Engineer: How does a small helical protein grip a surface that mixes greasy side chains with long, charged ones? That is the problem at this site on a CBS-domain-containing protein from Methanopyri.

The target: MRAEMWATKEYPRVKPEDSLEQAVRELTRYSEYTAVVVNGSDRLVGLVTSNDIARGLTAGAETVEEVCRSPESISPSDPITKAVEILTDSDLTLVPLEEDMRVVGVVTLRTVVELMSNLYDTPARDLLEKIHENVPGISWDEFIEAATMVFNRELNRDLTPEEFERKISDRTFGYVLWLMGGLENLFIYLFRLGEAVVARKVAKRRRELRGM

The starting binder: DYKDLFRRFFSQFFSSGAGGDRVLRELFFEILELLVIAFILEINIEVYEDFDDDPEIRRELREAREKYDRADRELDEALREFDREVERYRRRR

Co-folded model of the target and the binder:
């Protein structure tokens, strides 16, 4: 799912030369805790949070540029899960979408919470268990090894099978969708998992026939 | 093709606004499970037909075909039920 499908154009915008008081007013107007810092050409030059402003005020700072942080953005065509990663790994409450050096919208934490709360609340393990139950001739441990290998390869991760099994056991399906980079990537993963499982079964059977 | 069926179903689910309704979410995940199961069984059947001279593989292939036919039928039924529930949901709004 493309991030632009979930973006809003109603968000706090401030300039580097704006006072910290002006920035607080913009945050309050939108009921937000992160503002986008843009210059006179409407180019993204930074982000500023309520905490950044509070620290600046205690240090005697007067303007947004004195307290703002380096910009962080995604492409409108990026999967929504890139925005989710930034929001969960930081204290930002929105992520700007940048195209041609301009902010075209933002994805808010509010929207991400809505997406997660609307997903089916079932452990991701339950899906993999149901698939495994329908594929004869492979043990759960062998199936999880294949699932981990495909996950690591497709998503550029380095999990052990034990780490992977723990992640899918302690997480809802919505959280796994977030890790996979969206529904399309999840389906690509599941289809490639199916191919990998069958390939492993064939290789194992060929070795057994030759060894006997 | 189950990948094409998925892409059409996915588009329908999100364009309908169905993610806000519990019954439609439950049907969505049921259909997802059935799609993946049917796809994996189809690949399993297709690849194993090349090894049909092994008695153990013949038994597994027969089991996979029975499970495939059931999953494919259940998928068709779930897709029809989803369409009916979307219409009921829209009429309540």
């Amino acid at each position: 799912m493309r991030a632009e499908m979930w973006a809003t154009k109603e968000y706090p915008r401030v300039k580097p030369e704006d006072s910290l008081e002006q920035a607080v007013r913009e945050l309050t107007r939108y009921s937000e805790y992160t503002a986008v810092v843009v210059n006179g050409s409407d180019r993204l030059v930074g982000l500023v949070t309520s905490n950044d402003i509070a620290r600046g005020l205690t240090a005697g700072a007067e303007t947004v540029e004195e307290v703002c942080r380096s910009p962080e953005s995604i492409s409108p065509s990026d999967p929504i899960t890139k925005a989710v990663e930034i929001l969960t790994d930081s204290d930002l409450t929105l992520v700007p979408l940048e195209e041609d050096m301009r902010v075209v919208g933002v994805v808010t934490l509010r929207t991400v919470v809505e997406l997660m709360s609307n997903l089916y609340d079932t452990p991701a393990r339950d899906l993999l268990e149901k698939i495994h139950e329908n594929v004869p001739g492979i043990s759960w441990d062998e199936f999880i090894e294949a699932a981990t290998m495909v996950f690591n390869r497709e998503l550029n991760r380095d999990l052990t099978p034990e780490e992977f099994e723990r992640k899918i056991s302690d997480r809802t399906f919505g959280y796994v969708l977030w890790l996979m980079g969206g529904l399309e990537n999840l389906f690509i993963y599941l289809f490639r998992l199916g191919e990998a499982v069958v390939a492993r079964k064939v290789a194992k059977r060929r070795r057994e026939l030759r060894g006997m | 093709d189950y990948k094409d069926l998925f892409r059409r179903f996915f588009s329908q689910f999100f364009s309908s606004g169905a993610g806000g309704d519990r019954v439609l979410r439950e049907l969505f995940f049921e259909i997802l499970e059935l799609l993946v199961i049917a796809f994996i069984l189809e690949i399993n059947i297709e690849v194993y037909e090349d090894f049909d001279d092994d008695p153990e593989i013949r038994r597994e292939l027969r089991e996979a075909r029975e499970k495939y036919d059931r999953a494919d039928r259940e998928l068709d039924e779930a897709l029809r039920e989803f369409d009916r529930e979307v219409e009921r949901y829209r009429r309540r709004r």

Analyst: It has to cover hydrocarbon without stranding charges. Every structure and binding effect here is computed, not observed. Each mutant is compared with the template, meaning the best design so far.

Engineer: I'm worried that lysine in place of the binder's Glu60 might wreck binding. Should I be?

Analyst: Yes, binding is predicted to worsen, so the template stays. Glu60, in the third helix, rests on the target's Pro136 and forms a salt bridge with Lys201. The mutant has no reliable pose, plausibly because attraction becomes repulsion.

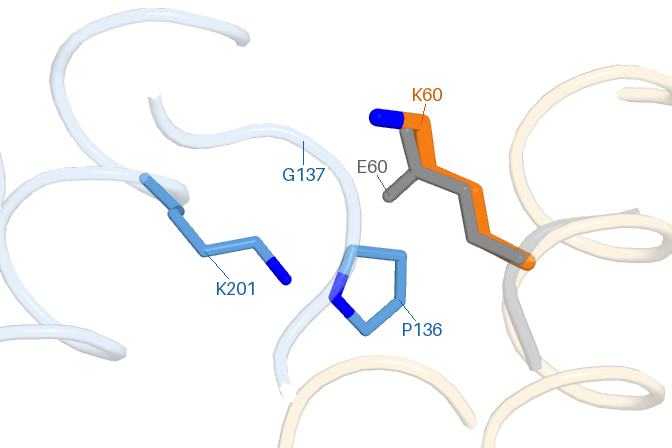
Lysine in place of Glu60, overlaid on the earlier pose near target Pro136 and Lys201, with the old side chain gray, the new orange and the target blue. Each close-up shows one of several predicted models, with close polar atoms joined by dashes; only those that persist from model to model count as bonds in the text.

Engineer: Does methionine in place of Phe51 favour binding or disfavour it?

Analyst: The prediction strongly favours it, and this becomes the template. The loop phenylalanine only grazes the target's Arg206, whereas methionine lies against Arg205, and binder Asp54 gains contact with target Leu209. A flexible chain may fit arginine's hydrocarbon stem better than a rigid ring does.

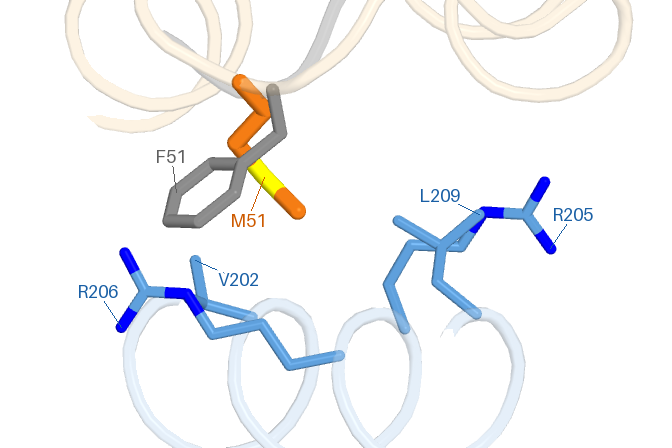
Methionine in place of Phe51, beside target Arg205, Arg206 and Leu209.

Engineer: Can valine in place of Phe28 be regarded as beneficial?

Analyst: No, it appears inconsequential in the model, and isn't kept. This second-helix ring meets the target's Leu183 and Phe187, while valine hardly reaches Leu183. That packing seems dispensable.

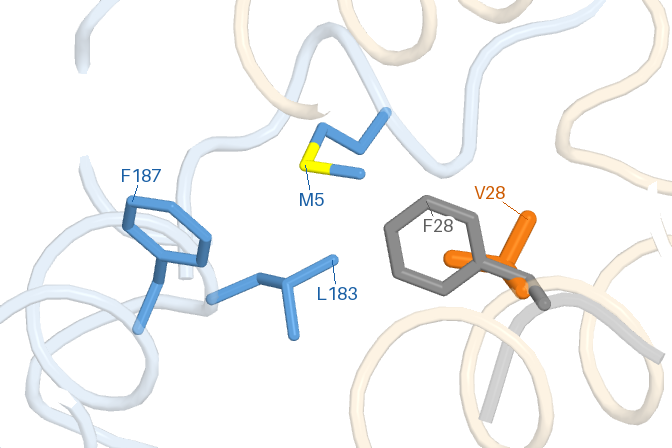
Valine in place of Phe28, near target Leu183 and Phe187.

Engineer: Should I worry about tryptophan in place of Met51, together with tyrosine in place of Glu63?

Analyst: Yes, predicted binding falls sharply, so neither stays. Tryptophan extends methionine's contact with the target's Arg205 to Val202, Arg206 and Leu209, and position 63 touches Pro136 either way. But binder Ile37 loses target Ile131, and binder Lys67 loses a hydrogen bond. Added bulk may unseat distant contacts, though either change could be responsible.

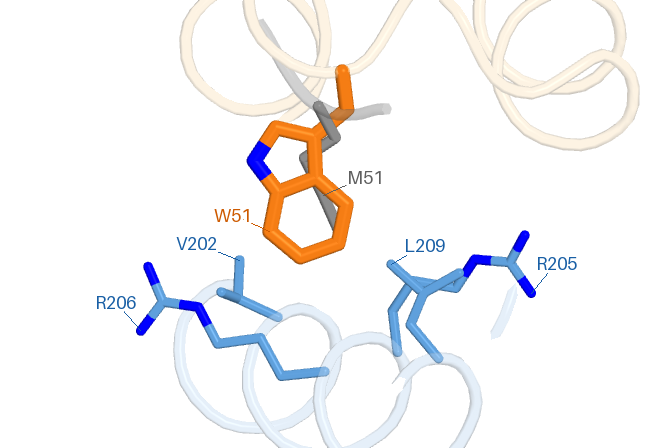
Tryptophan in place of Met51, among target Val202, Arg205, Arg206 and Leu209.

Engineer: Is binding favoured by phenylalanine in place of Leu41 plus alanine in place of Ile43?

Analyst: It is heavily disfavoured in the prediction, and the template stands. Leu41 skims the target's Asn134 to Pro136, and Ile43 presses on Val198. No dependable pose emerges for the mutant, perhaps through crowding at one position or lost packing at the other.

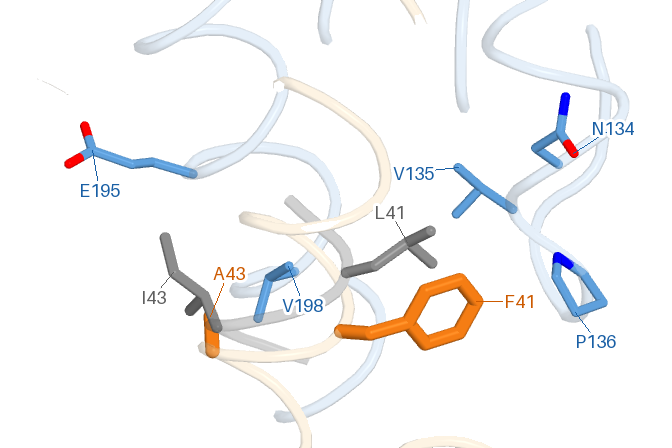
Phenylalanine in place of Leu41 and alanine in place of Ile43, near target Asn134 and Val198.

Engineer: Would arginine in place of Phe29, with leucine in place of Val47, benefit target engagement?

Analyst: No, the pair is predicted to be detrimental and is dropped. Phe29 contacts the target's Leu119 and Leu183, but arginine meets Thr122 instead. Leucine, like valine, touches target Val202. A charge may suit that leucine patch poorly, but the changes aren't separated.

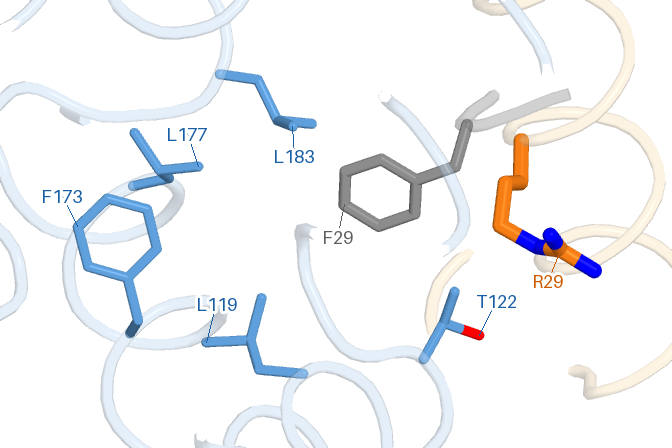
Arginine in place of Phe29, near target Leu119, Thr122 and Leu183.

Engineer: Might lysine in place of Phe14 and tyrosine in place of Gly19 wreck binding?

Analyst: No, they are expected to enhance it, and both join the template. The first-helix lysine gives up phenylalanine's contact with the target's Met5. In the loop, glycine only brushes Met5, Trp6 and Thr111, whereas tyrosine settles on target Leu183. Covering that leucine may help, though neither change earns the credit alone.

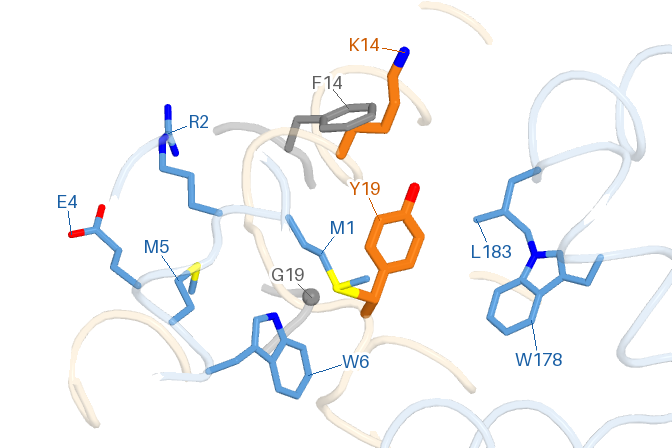
Lysine in place of Phe14 and tyrosine in place of Gly19, near target Met5, Trp6 and Leu183.

Engineer: Does glycine in place of Val47 favour binding or disfavour it?

Analyst: It favours predicted binding and is carried forward. Valine sits against the target's Val202, which glycine scarcely touches. However, binder Ile43 gains target Glu195, binder Asn44 gains target Val198, and binder Asp50 forms a salt bridge with target Arg206. Removing the side chain may let its neighbours settle closer, despite glycine's usual cost in a helix.

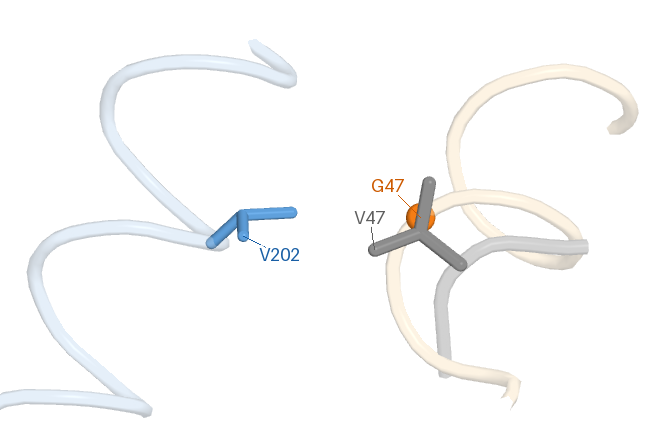
Glycine in place of Val47, opposite target Val202.

Engineer: Can isoleucine in place of Lys3, with tyrosine in place of Phe39, be considered beneficial?

Analyst: No, they are computed to be detrimental, and both are discarded. Isoleucine keeps contact with the target's Phe191 and avoids lysine's like-charge approach to Arg192, but forfeits the salt bridge with Glu195. Tyrosine keeps phenylalanine's contacts and adds a hydrogen bond to Glu195. That may be a poor exchange for an ion pair.

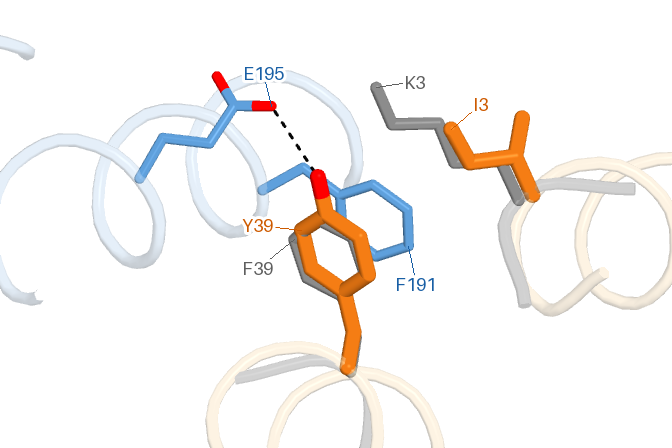
Isoleucine in place of Lys3 and tyrosine in place of Phe39, by target Phe191 and Glu195, with the old binder overlaid on the new pose.

Engineer: I'm worried about leucine in place of Arg7 alongside asparagine in place of Leu41. Should I be?

Analyst: Yes, modelled binding is much worse, so the template holds. Position 7 has no lasting target contact either way. Asparagine turns leucine's glancing touch into a hydrogen bond with the target's Asn134, yet binder Lys3 loses target Phe191 and Glu195, and binder Ile37 loses target Ile131. The local contacts don't explain those losses.

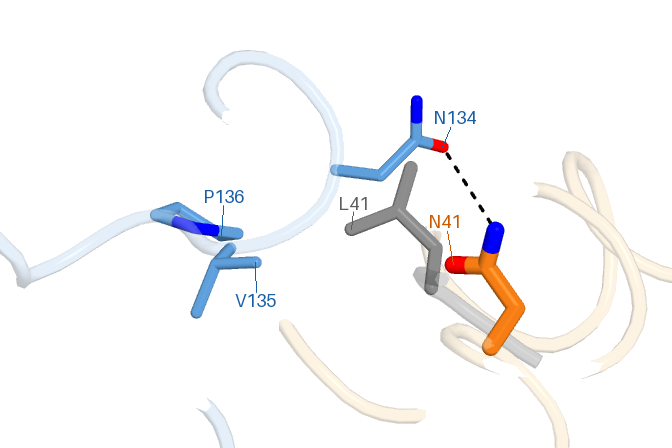
Asparagine in place of Leu41, beside target Asn134, Val135 and Pro136.

Engineer: Which way does valine in place of Phe39 move binding?

Analyst: Steeply downward in the prediction, so phenylalanine stays. The ring spans the target's Phe191 and Glu195, while valine reaches only Phe191. The pose shifts, breaking binder Lys3's salt bridge and binder Leu32's contact with target Leu190. The ring probably helps seat the second helix.

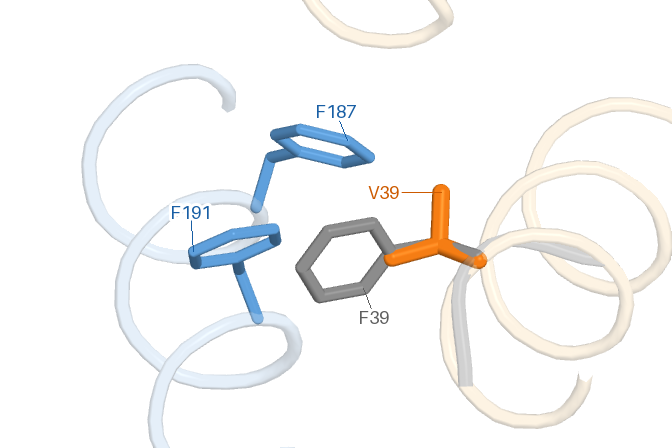
Valine in place of Phe39, near target Phe187 and Phe191, with the old binder overlaid on the new pose.

Engineer: Are leucine in place of Tyr48 and glutamate in place of Asp50 beneficial together?

Analyst: No, they are predicted to hurt and aren't adopted. Tyrosine covers the target's Lys201, Val202 and Arg205, but leucine meets only Lys201. Glutamate preserves the salt bridge with target Arg206. Reduced coverage is a plausible cause, though it isn't isolated.

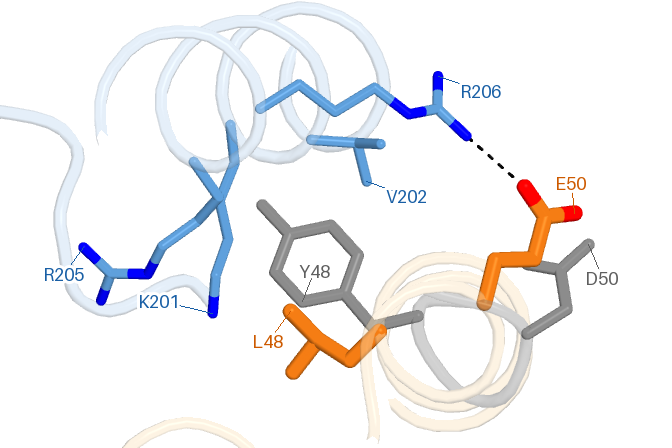
Leucine in place of Tyr48 and glutamate in place of Asp50, near target Lys201, Arg205 and Arg206.

Engineer: Could valine in place of Ile40 wreck binding?

Analyst: Yes, a large loss is predicted, and isoleucine remains. It fits against the target's Val135 and Gly194, which valine merely brushes, and binder Ile37, Met51 and Glu60 each lose a contact too. A target glycine leaves room that isoleucine's extra carbon probably helps fill.

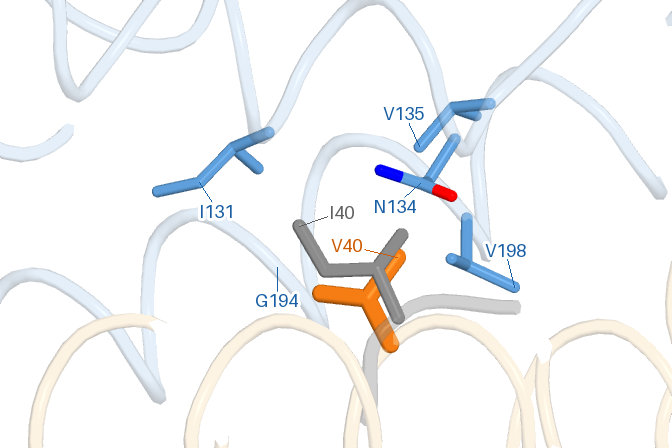
Valine in place of Ile40, near target Val135 and Gly194.

Engineer: Do arginines in place of both Glu33 and Glu60 favour binding or disfavour it?

Analyst: They strongly disfavour it in the model, leaving the template unchanged. Glu33 pairs with the target's Lys130, and Glu60 with Lys201 and Arg205. The mutant finds no trustworthy pose. As with lysine at position 60, like charges probably repel.

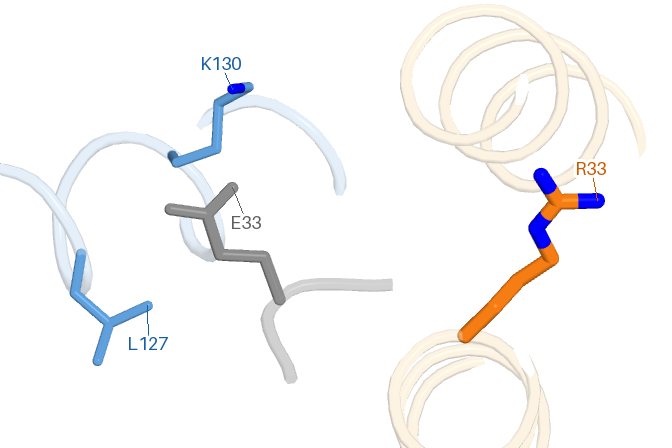
Arginine in place of Glu33, overlaid on the earlier pose by target Leu127 and Lys130.

Engineer: Can phenylalanine in place of Glu33, with serine in place of Ile40, be regarded as beneficial?

Analyst: No, predicted binding suffers badly, and neither is retained. Phenylalanine still touches the target's Leu127 and Lys130 but cannot form the salt bridge. Serine, like valine, falls short of packing against target Val135 and Gly194. Shortening position 40 could suffice, so phenylalanine's share is unclear.

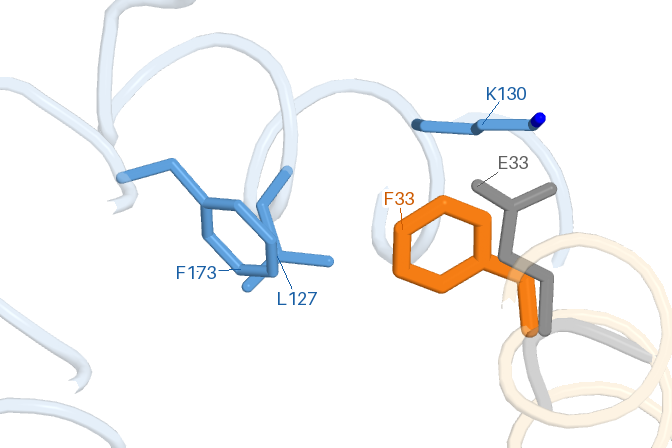
Phenylalanine in place of Glu33, near target Leu127 and Lys130, with the old binder overlaid on the new pose.

Engineer: Should I fear for binding with tyrosine in place of Phe10?

Analyst: No, it seems to leave predicted binding alone, and the template stays. Both first-helix rings rest on the target's Leu183 and Glu184, so the hydroxyl apparently adds little.

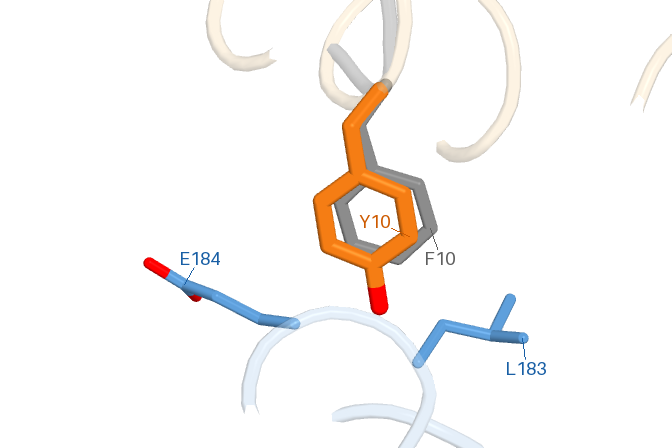
Tyrosine in place of Phe10, by target Leu183 and Glu184, with the old binder overlaid on the new pose.

Engineer: Which design is best overall?

Analyst: The one carrying Lys14, Tyr19, Gly47 and Met51. Its interface is modelled with confidence and its predicted binding is far better than the start's, although Tyr19 is not among its final contacts.

Its sequence: DYKDLFRRFFSQFKSSGAYGDRVLRELFFEILELLVIAFILEINIEGYEDMDDDPEIRRELREAREKYDRADRELDEALREFDREVERYRRRR

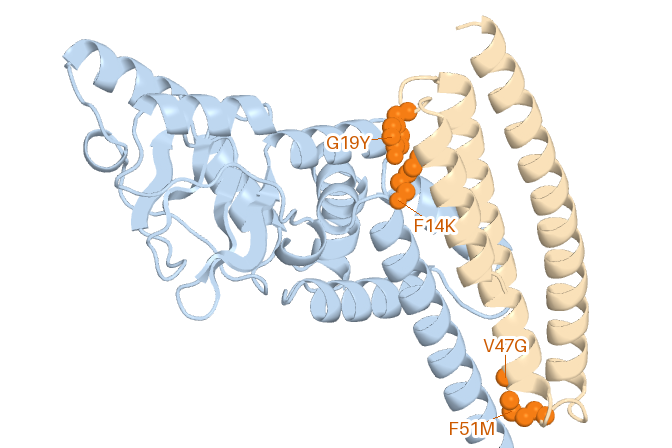
The final complex, with the target pale blue, the binder pale orange and the changed side chains as orange spheres.

Engineer: So what does this target want from a binder?

Analyst: The predictions favour a hydrophobic second helix, with Phe39 against the target's Phe191 and Ile40 against its Val135 and Gly194. Shrinking either is costly, whereas binder position 28 tolerates it. They favour acidic side chains facing the target's basic ones, most clearly at binder position 60 and probably at 33 and 50. Near the target's Val202 and Arg205, they prefer glycine at binder position 47, flexible methionine at 51 and, less certainly, tyrosine at 48. Avoid positive charge opposite the target's lysines, and be wary of bulk or new hydrogen bonds that come at the expense of existing packing.